# Shaping a nanobody against a cyanobacterial DUF7734 protein

A methionine in one of the target's loops lies at the heart of this site, where the starting binder meets it with CDR1, CDR3 and its framework. The target is a DUF7734 domain-containing protein from Cyanophyceae, possibly just one domain of it, and the binder is a 118-residue nanobody.

Target sequence: MSPLQQLEAYSQQHPQEVLLVSARWLDGANREQEDCVMVFKGFSSSLMHSTAVDPDLPVLPTQAEILTIDRLASPYHPDQPQYLEQNLTWEGFVAQYLNIG

Starting nanobody: EVQLVESGGGVVQPGRSLRLSCAASGFTLSDGRSHWVRQAPGKGLEWIGNIDKDGDTDYNPSLKSLVTISRDDSTNTLYLQMNSLRAEDTAIYYCARLDLRDPVRLYWGKGTLVTVSS

Structure prediction before any mutation:
Amino acid sequence: MSPLQQLEAYSQQHPQEVLLVSARWLDGANREQEDCVMVFKGFSSSLMHSTAVDPDLPVLPTQAEILTIDRLASPYHPDQPQYLEQNLTWEGFVAQYLNIG
Amino acid sequence: EVQLVESGGGVVQPGRSLRLSCAASGFTLSDGRSHWVRQAPGKGLEWIGNIDKDGDTDYNPSLKSLVTISRDDSTNTLYLQMNSLRAEDTAIYYCARLDLRDPVRLYWGKGTLVTVSS
Repeated sequence: MSPLQQLEAYSQQHPQEVLLVSARWLDGANREQEDCVMVFKGFSSSLMHSTAVDPDLPVLPTQAEILTIDRLASPYHPDQPQYLEQNLTWEGFVAQYLNIG
Repeated sequence: EVQLVESGGGVVQPGRSLRLSCAASGFTLSDGRSHWVRQAPGKGLEWIGNIDKDGDTDYNPSLKSLVTISRDDSTNTLYLQMNSLRAEDTAIYYCARLDLRDPVRLYWGKGTLVTVSS
């Protein structure tokens, strides 16, 4: 399972939470790109790019580097975010919540 | 203090055009990518498009023919030009910036409401 697929599985088991996943990559023109992906109830949507309607298409390119994961209380409001935990690394999230380690 | 403040919203008739502004302070817009995002009543957040540090734009394909994003570096202001407005364009419009410097931070403006009504 990709990291994002694992986060989707986590969010299915924690419907009270929203995850914000900050990531970066280089595109085909070698320009730096970034995104914040919202993960909620098993689904991912891009906040800073177009999200494909087809659920089989990946939200993040395979080369994307996950920088941080934030946990928030559902629902997400841009003007009043309710952070539970901010700036977890992928490795930190795995250790604390995915029981691998 | 990093701040993003949208303005220019209001009630507008269908078929008209509207330009929204986003004044940025505490950082320089041309140092990174800036985004417009909207939320219609009862709907999720919808990405409209962005402008990168070099001034190149990218748009949600469903909105590409209706919107233009621009930036004035001398006033540190981001713009969204919307044309041929329709009732479904009624939404709160936000400007947004993901700052990748440590710590990673997602910044939003307060939003400006656009109501398209006859």

All structures and binding changes here come from computational prediction, with nothing measured at the bench. Numbering runs sequentially along each chain and follows no antibody scheme.

That methionine, target Met48, touches binder His35, Trp47 and Leu98. The binder's framework residues Leu45, Trp47, Tyr94 and Trp108 cover the target loops carrying Leu47, Tyr76 and Pro78. CDR3 lies across the target's strands, from Ser22 and Glu34 to Leu67, while Asp52 and Asp56 of CDR2 form salt bridges with target Arg31.

## CDR1 and CDR3 around target Met48 and Glu34

Step 1. Incorporating H35F and L106V is predicted to reduce affinity sharply. In CDR1, His35 hydrogen-bonds to the backbone of target Met48. Phe35 rests against target Leu47 and Met48 but has no polar atom for that bond, and binder Asn50 bonds to the backbone instead. In CDR3, Val106 settles against target Cys36, which Leu106 only grazes. Elsewhere, the bonds from binder Arg33 to target Glu32 and from binder Asp56 to target Arg31 disappear. The loss cannot be assigned to either swap alone, and neither is kept.

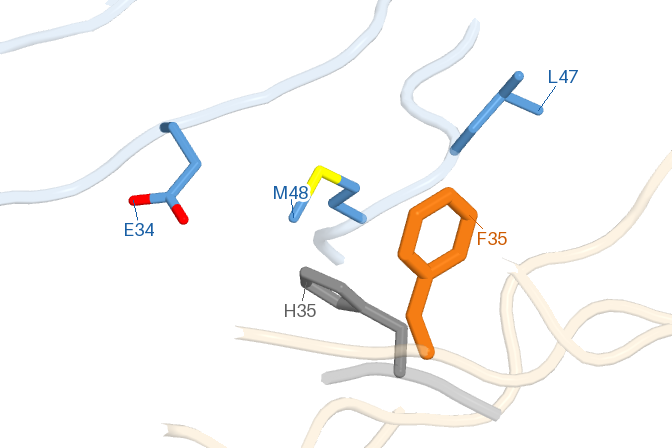
H35F, with the old side chain in gray, the new one in orange, and target Glu34, Leu47 and Met48 in blue. Throughout, dashed lines are the polar contacts of just the one model drawn; a bond that most other predictions lack is treated as absent in the text.

Step 2. The L98N variant, set against the running best, is a far weaker binder in the prediction. Leu98 of CDR3 lies among target Ser22, Glu34, Asp35 and Met48, and with asparagine there the binder cannot be placed reliably. The two side chains are similar in size, which suggests that polarity is the trouble: an amide is costly to bury without hydrogen-bond partners.

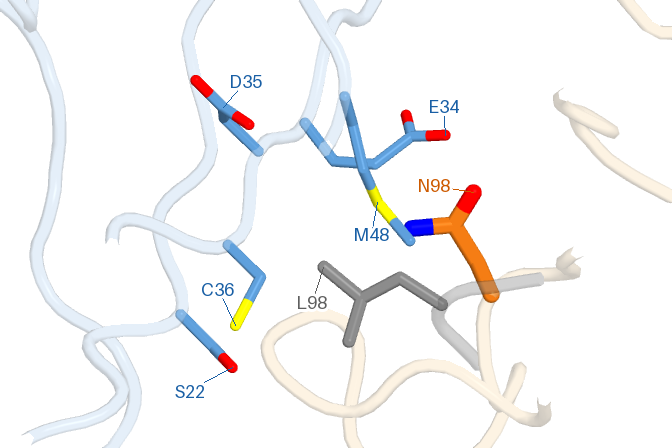
L98N laid onto the earlier design's pose, among target Ser22, Glu34, Asp35, Cys36 and Met48.

Step 3. What L98R does to modelled binding is weaken it greatly. Leu98's neighbours include the acidic target residues Glu34 and Asp35, yet arginine yields no dependable complex. The position probably calls for a nonpolar side chain despite the charges nearby. Leucine stays.

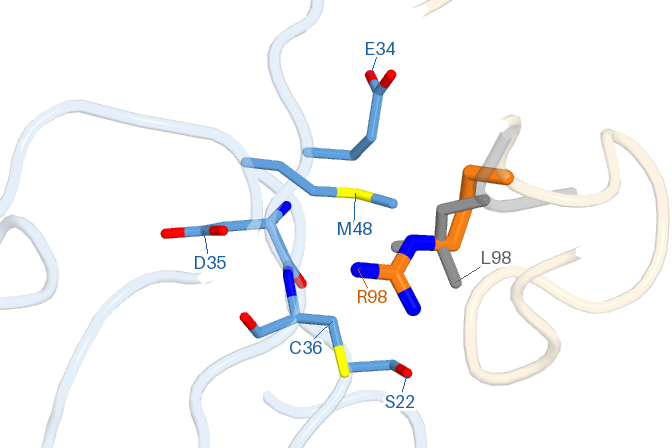
L98R overlaid on the earlier design's pose, with target Ser22, Glu34, Asp35 and Met48.

Step 4. The R97S variant shows much reduced predicted binding. Arg97, at the base of CDR3, only brushes target Met48, but with serine the binding mode becomes uncertain. The contacts do not explain this. Arg97 may help hold CDR3 in shape, and it is retained.

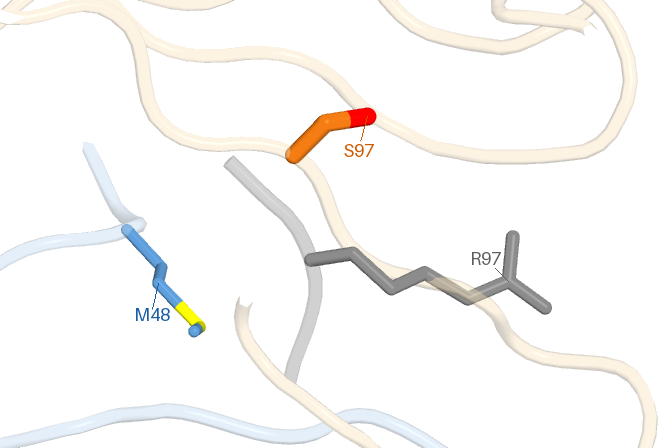
R97S beside target Met48.

Step 5. The R33P variant is expected to lose affinity for the target. Arg33 of CDR1 donates a hydrogen bond to the backbone of target Glu32 and forms a salt bridge with Glu34. Proline can do neither and scarcely reaches Glu34, and binder Asp56 also loses its bridge to target Arg31. The missing polar links plausibly account for the decline, and the swap is dropped.

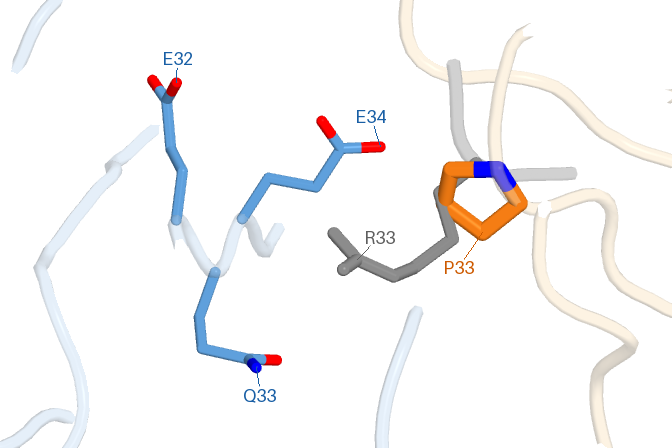
R33P next to target Glu32, Gln33 and Glu34.

Step 6. Incorporating R97P and L98F lowers computed affinity steeply. Arg97's light touch on target Met48 and Leu98's fit against the strands give way to a complex too uncertain to interpret. Proline may distort the base of CDR3, or the ring may be too bulky. Since replacing Arg97 alone is already costly in step 4, this says little about phenylalanine. The starting design remains the running best.

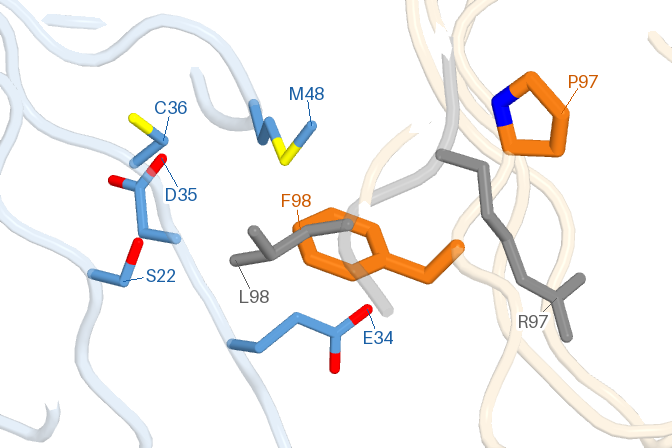
R97P and L98F laid onto the earlier design's pose, near target Ser22, Glu34, Asp35 and Met48.

## Along the target's strands

Step 7. The variant with R33K and L100F, set against the running best, is predicted to be a stronger binder. Lys33 keeps the hydrogen bond to the backbone of target Glu32, adds one to Gln33, and lies against Glu34 without the former salt bridge. In CDR3, Phe100 retains leucine's contacts with target Arg24 and Glu34 and extends to Leu67. A flat ring may suit this surface of long side chains, though neither swap is tested alone.

Nearby, binder His35 moves its hydrogen bond from target Met48 to Glu34, binder Leu106 meets target Cys36, and binder Leu98 loses target Asp35. Both swaps are carried forward.

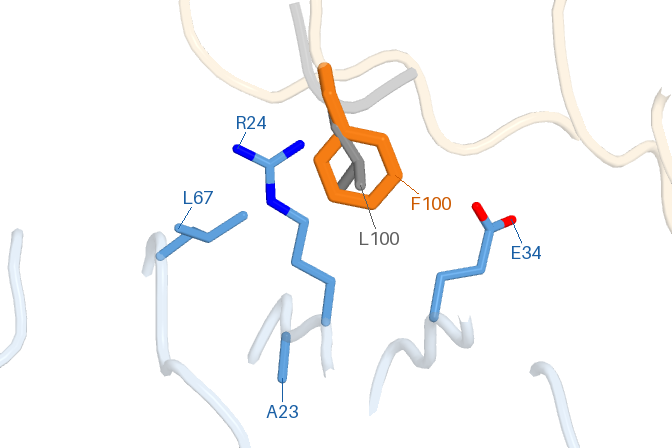
L100F with target Ala23, Arg24, Glu34 and Leu67.

Step 8. What D52Y and V104Q do to predicted binding is weaken it severely. In the running best, Asp52 of CDR2 no longer has a stable partner, whereas Tyr52 leans on target Arg31 and hydrogen-bonds to Gln33. In CDR3, Gln104 gives up valine's hold on target Leu67 and Thr68 and finds no lasting replacement. Binder Lys33 trades its bond to target Glu32 for a salt bridge with Glu34. Losing the valine may outweigh the new contacts, but the effects cannot be separated. Neither swap is kept.

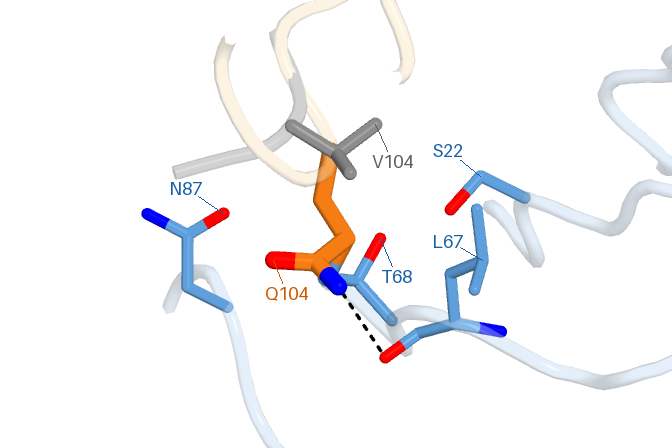
V104Q with target Ser22, Leu67, Thr68 and Asn87.

## Between target Glu34 and Met48

Step 9. The L98M variant is expected to gain affinity for the target. Leu98 at this point contacts target Ser22 and Glu34. Met98 keeps these and also reaches Asp35, Cys36 and Met48. Binder Ala96 and Trp108 close in on target Met48, and binder His35 regains its hydrogen bond to that residue's backbone. Methionine is nonpolar like leucine but longer and unbranched, which probably lets it fill the space more fully. L98M joins the running best.

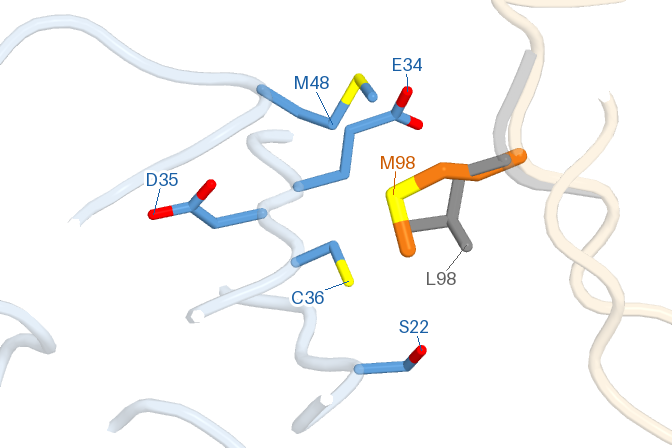
L98M among target Ser22, Glu34, Asp35, Cys36 and Met48.

Step 10. The H35S variant shows greatly reduced binding in the model. His35 now touches and hydrogen-bonds to both target Glu34 and Met48, and with serine no trustworthy arrangement emerges. Serine is presumably too short to span them. Together with step 1, this suggests that the position needs both the reach and the polar atoms of histidine, which stays.

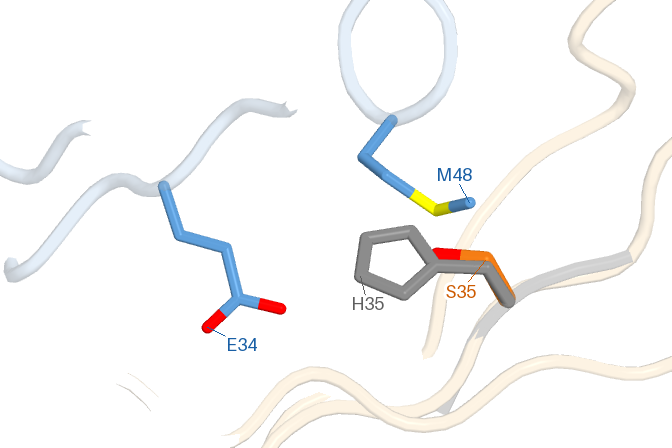
H35S laid onto the earlier design's pose, beside target Glu34 and Met48.

## CDR3 from target Arg24 to Asn87

Step 11. Incorporating F100I and V104P is predicted to cut affinity heavily. Ile100 holds only target Glu34, losing the ring's contacts with Arg24 and Leu67. Pro104 keeps valine's partners, target Leu67 and Thr68, and adds Ser22, while binder Pro103 meets target Asn87. In CDR1, however, Lys33 and His35 both lose their grip on target Glu34. The smaller side chain at 100 is a plausible cause, as is a stiffened loop. Both swaps are discarded.

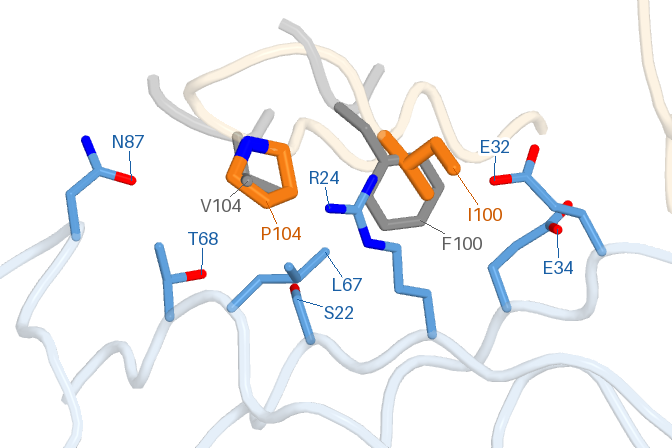
F100I and V104P with target Ser22, Arg24, Glu34, Leu67 and Thr68.

Step 12. The variant with N50Q and F100E, set against the running best, is computed to be a much weaker binder. Asn50 of CDR2 makes only glancing contact with target Met48, while Phe100 covers target Arg24, Glu34 and Leu67. Neither replacement can be located with confidence. Glu100 might be repelled by target Glu34 even with Arg24 nearby, though Gln50 could also contribute. The running best is unchanged.

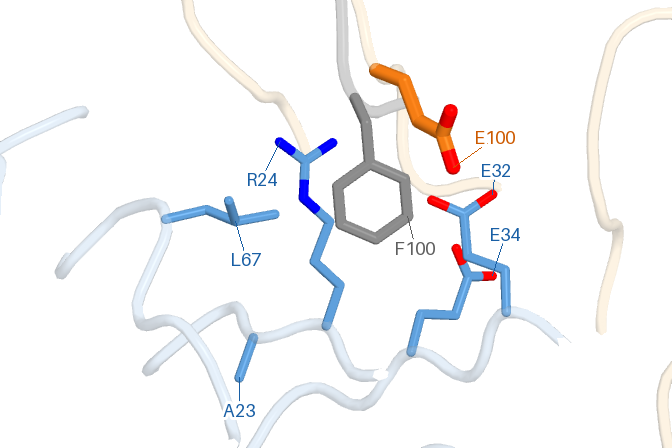
F100E near target Ala23, Arg24, Glu32, Glu34 and Leu67.

Step 13. What P103H does to predicted binding is leave it about as it is. Pro103 of CDR3 skims target Asn87. Histidine makes fuller contact there, and binder Val104 picks up target Ser22. These additions seem to be worth little, and proline stays.

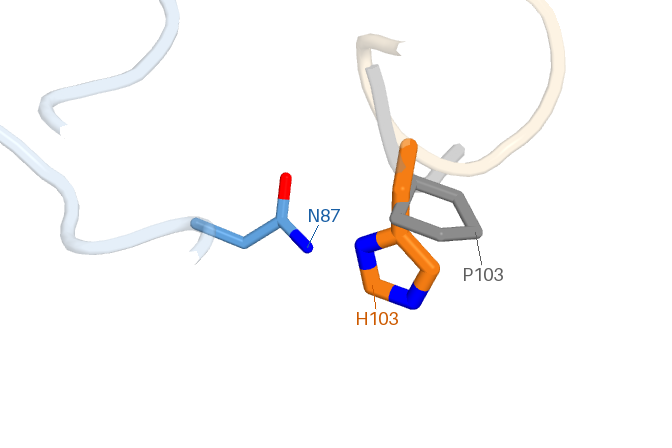
P103H beside target Asn87.

Step 14. The V104L variant shows far poorer computed binding. Val104 sits against target Leu67 and Thr68, whereas leucine keeps Leu67 but exchanges Thr68 for Ser22. That modest shift does not fully explain so large a loss, and Pro104 keeps Thr68 in step 11 without rescuing that variant. Valine's compact, beta-branched shape may suit the loop here, and it is retained.

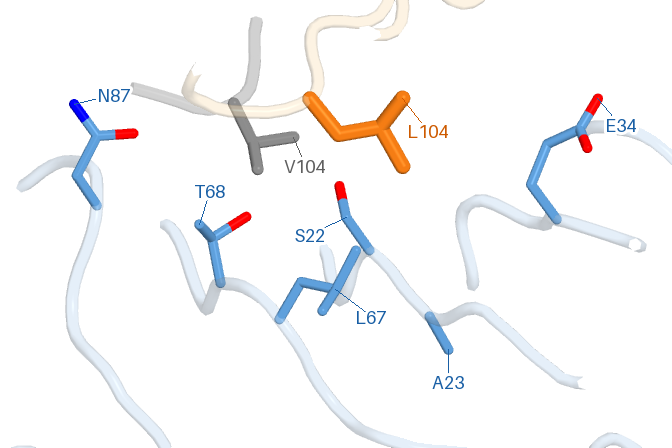
V104L with target Ser22, Leu67, Thr68 and their neighbours.

## CDR3 around target Cys36 and the rim of the site

Step 15. The M98D variant is expected to lose a great deal of affinity. Met98 fills the space between the target's strands and Met48, and aspartate leaves the binder without a well-defined placement. It would put a short, charged side chain beside target Glu34 and Asp35, probably adding repulsion to the burial cost inferred for asparagine and arginine. Methionine stays.

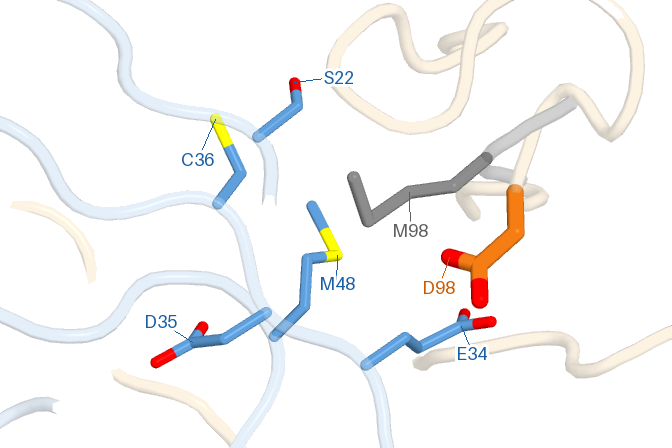
M98D overlaid on the earlier design's pose, among target Ser22, Glu34, Asp35, Cys36 and Met48.

Step 16. Incorporating F100M and L106V greatly reduces predicted affinity. Met100 keeps target Glu34 but loses Arg24 and Leu67, and the shorter Val106 keeps target Cys36 but loses Met48. Although binder Val104 gains target Ser22, binder Lys33 lets go of target Glu32, and binder His35 of target Glu34. As in step 11, removal of the ring coincides with a looser CDR1, but L106V also appears in the unsuccessful pair of step 1. Either swap could be responsible, and neither is kept.

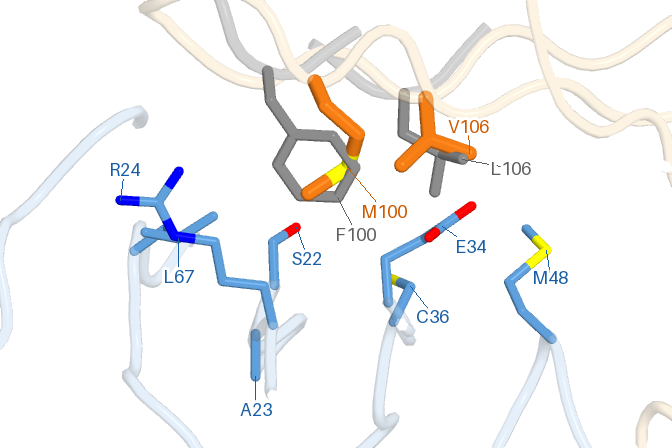
F100M and L106V with target Arg24, Glu34, Cys36, Met48 and Leu67.

Step 17. The P103T variant, set against the running best, is modelled as a roughly equivalent binder. Like histidine, threonine sits more firmly against target Asn87 than proline does, and binder Val104 again reaches target Ser22. The position appears tolerant, and the swap is not carried forward.

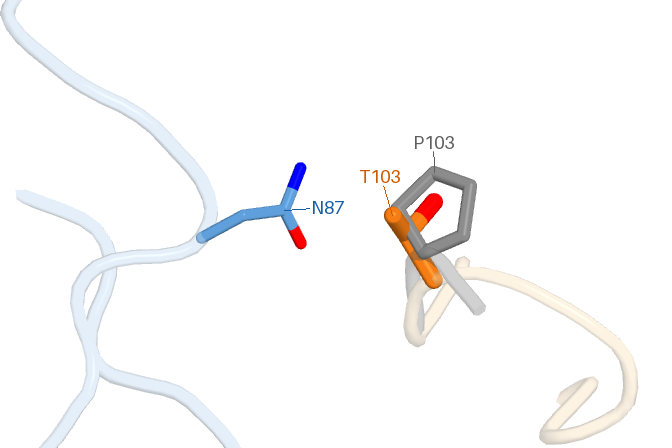
P103T beside target Asn87.

## The whole interface

The best design overall comes from step 9 and carries R33K, L98M and L100F. It is predicted to bind far better than the starting nanobody, with a confidently modelled interface.

Final nanobody: EVQLVESGGGVVQPGRSLRLSCAASGFTLSDGKSHWVRQAPGKGLEWIGNIDKDGDTDYNPSLKSLVTISRDDSTNTLYLQMNSLRAEDTAIYYCARMDFRDPVRLYWGKGTLVTVSS

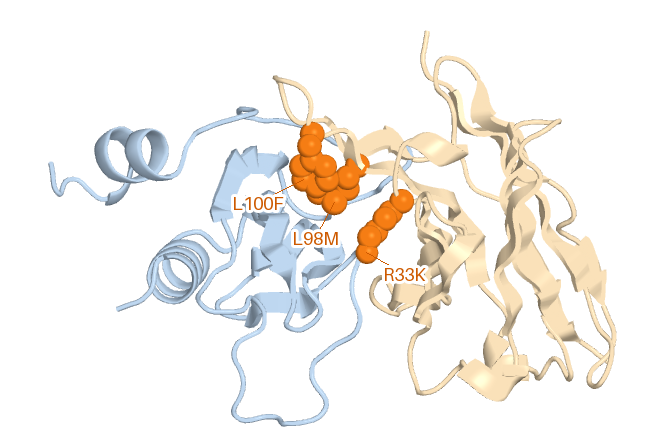
The final complex, with the target in pale blue, the binder in pale orange and the side chains changed by R33K, L98M and L100F as orange spheres.

The predictions favor a binder that surrounds target Met48 with mostly nonpolar side chains and hydrogen-bonds to the target strand from Glu32 to Glu34. Binder position 98 does best with a flexible hydrophobic residue, methionine ahead of leucine. Position 35 favors histidine, which links target Glu34 and Met48, and position 104 favors compact valine. A long hydrogen-bond donor at 33 and an aromatic ring at 100 also suit the site, although lysine and phenylalanine are supported as a pair. Binder Leu45, Trp47, Tyr94 and Trp108 cover the target's loops, with no alternatives tested, and Leu106 adds nonpolar contact with target Cys36 and Met48.

On the binder, the predictions argue against polar or charged residues at 98, serine at 35, proline at 33 and leucine at 104. Every variant that replaces Phe100 also fares badly, though always alongside another swap. Arg97 is best kept despite its faint contact with the target, whereas position 103 accepts histidine or threonine with little predicted change.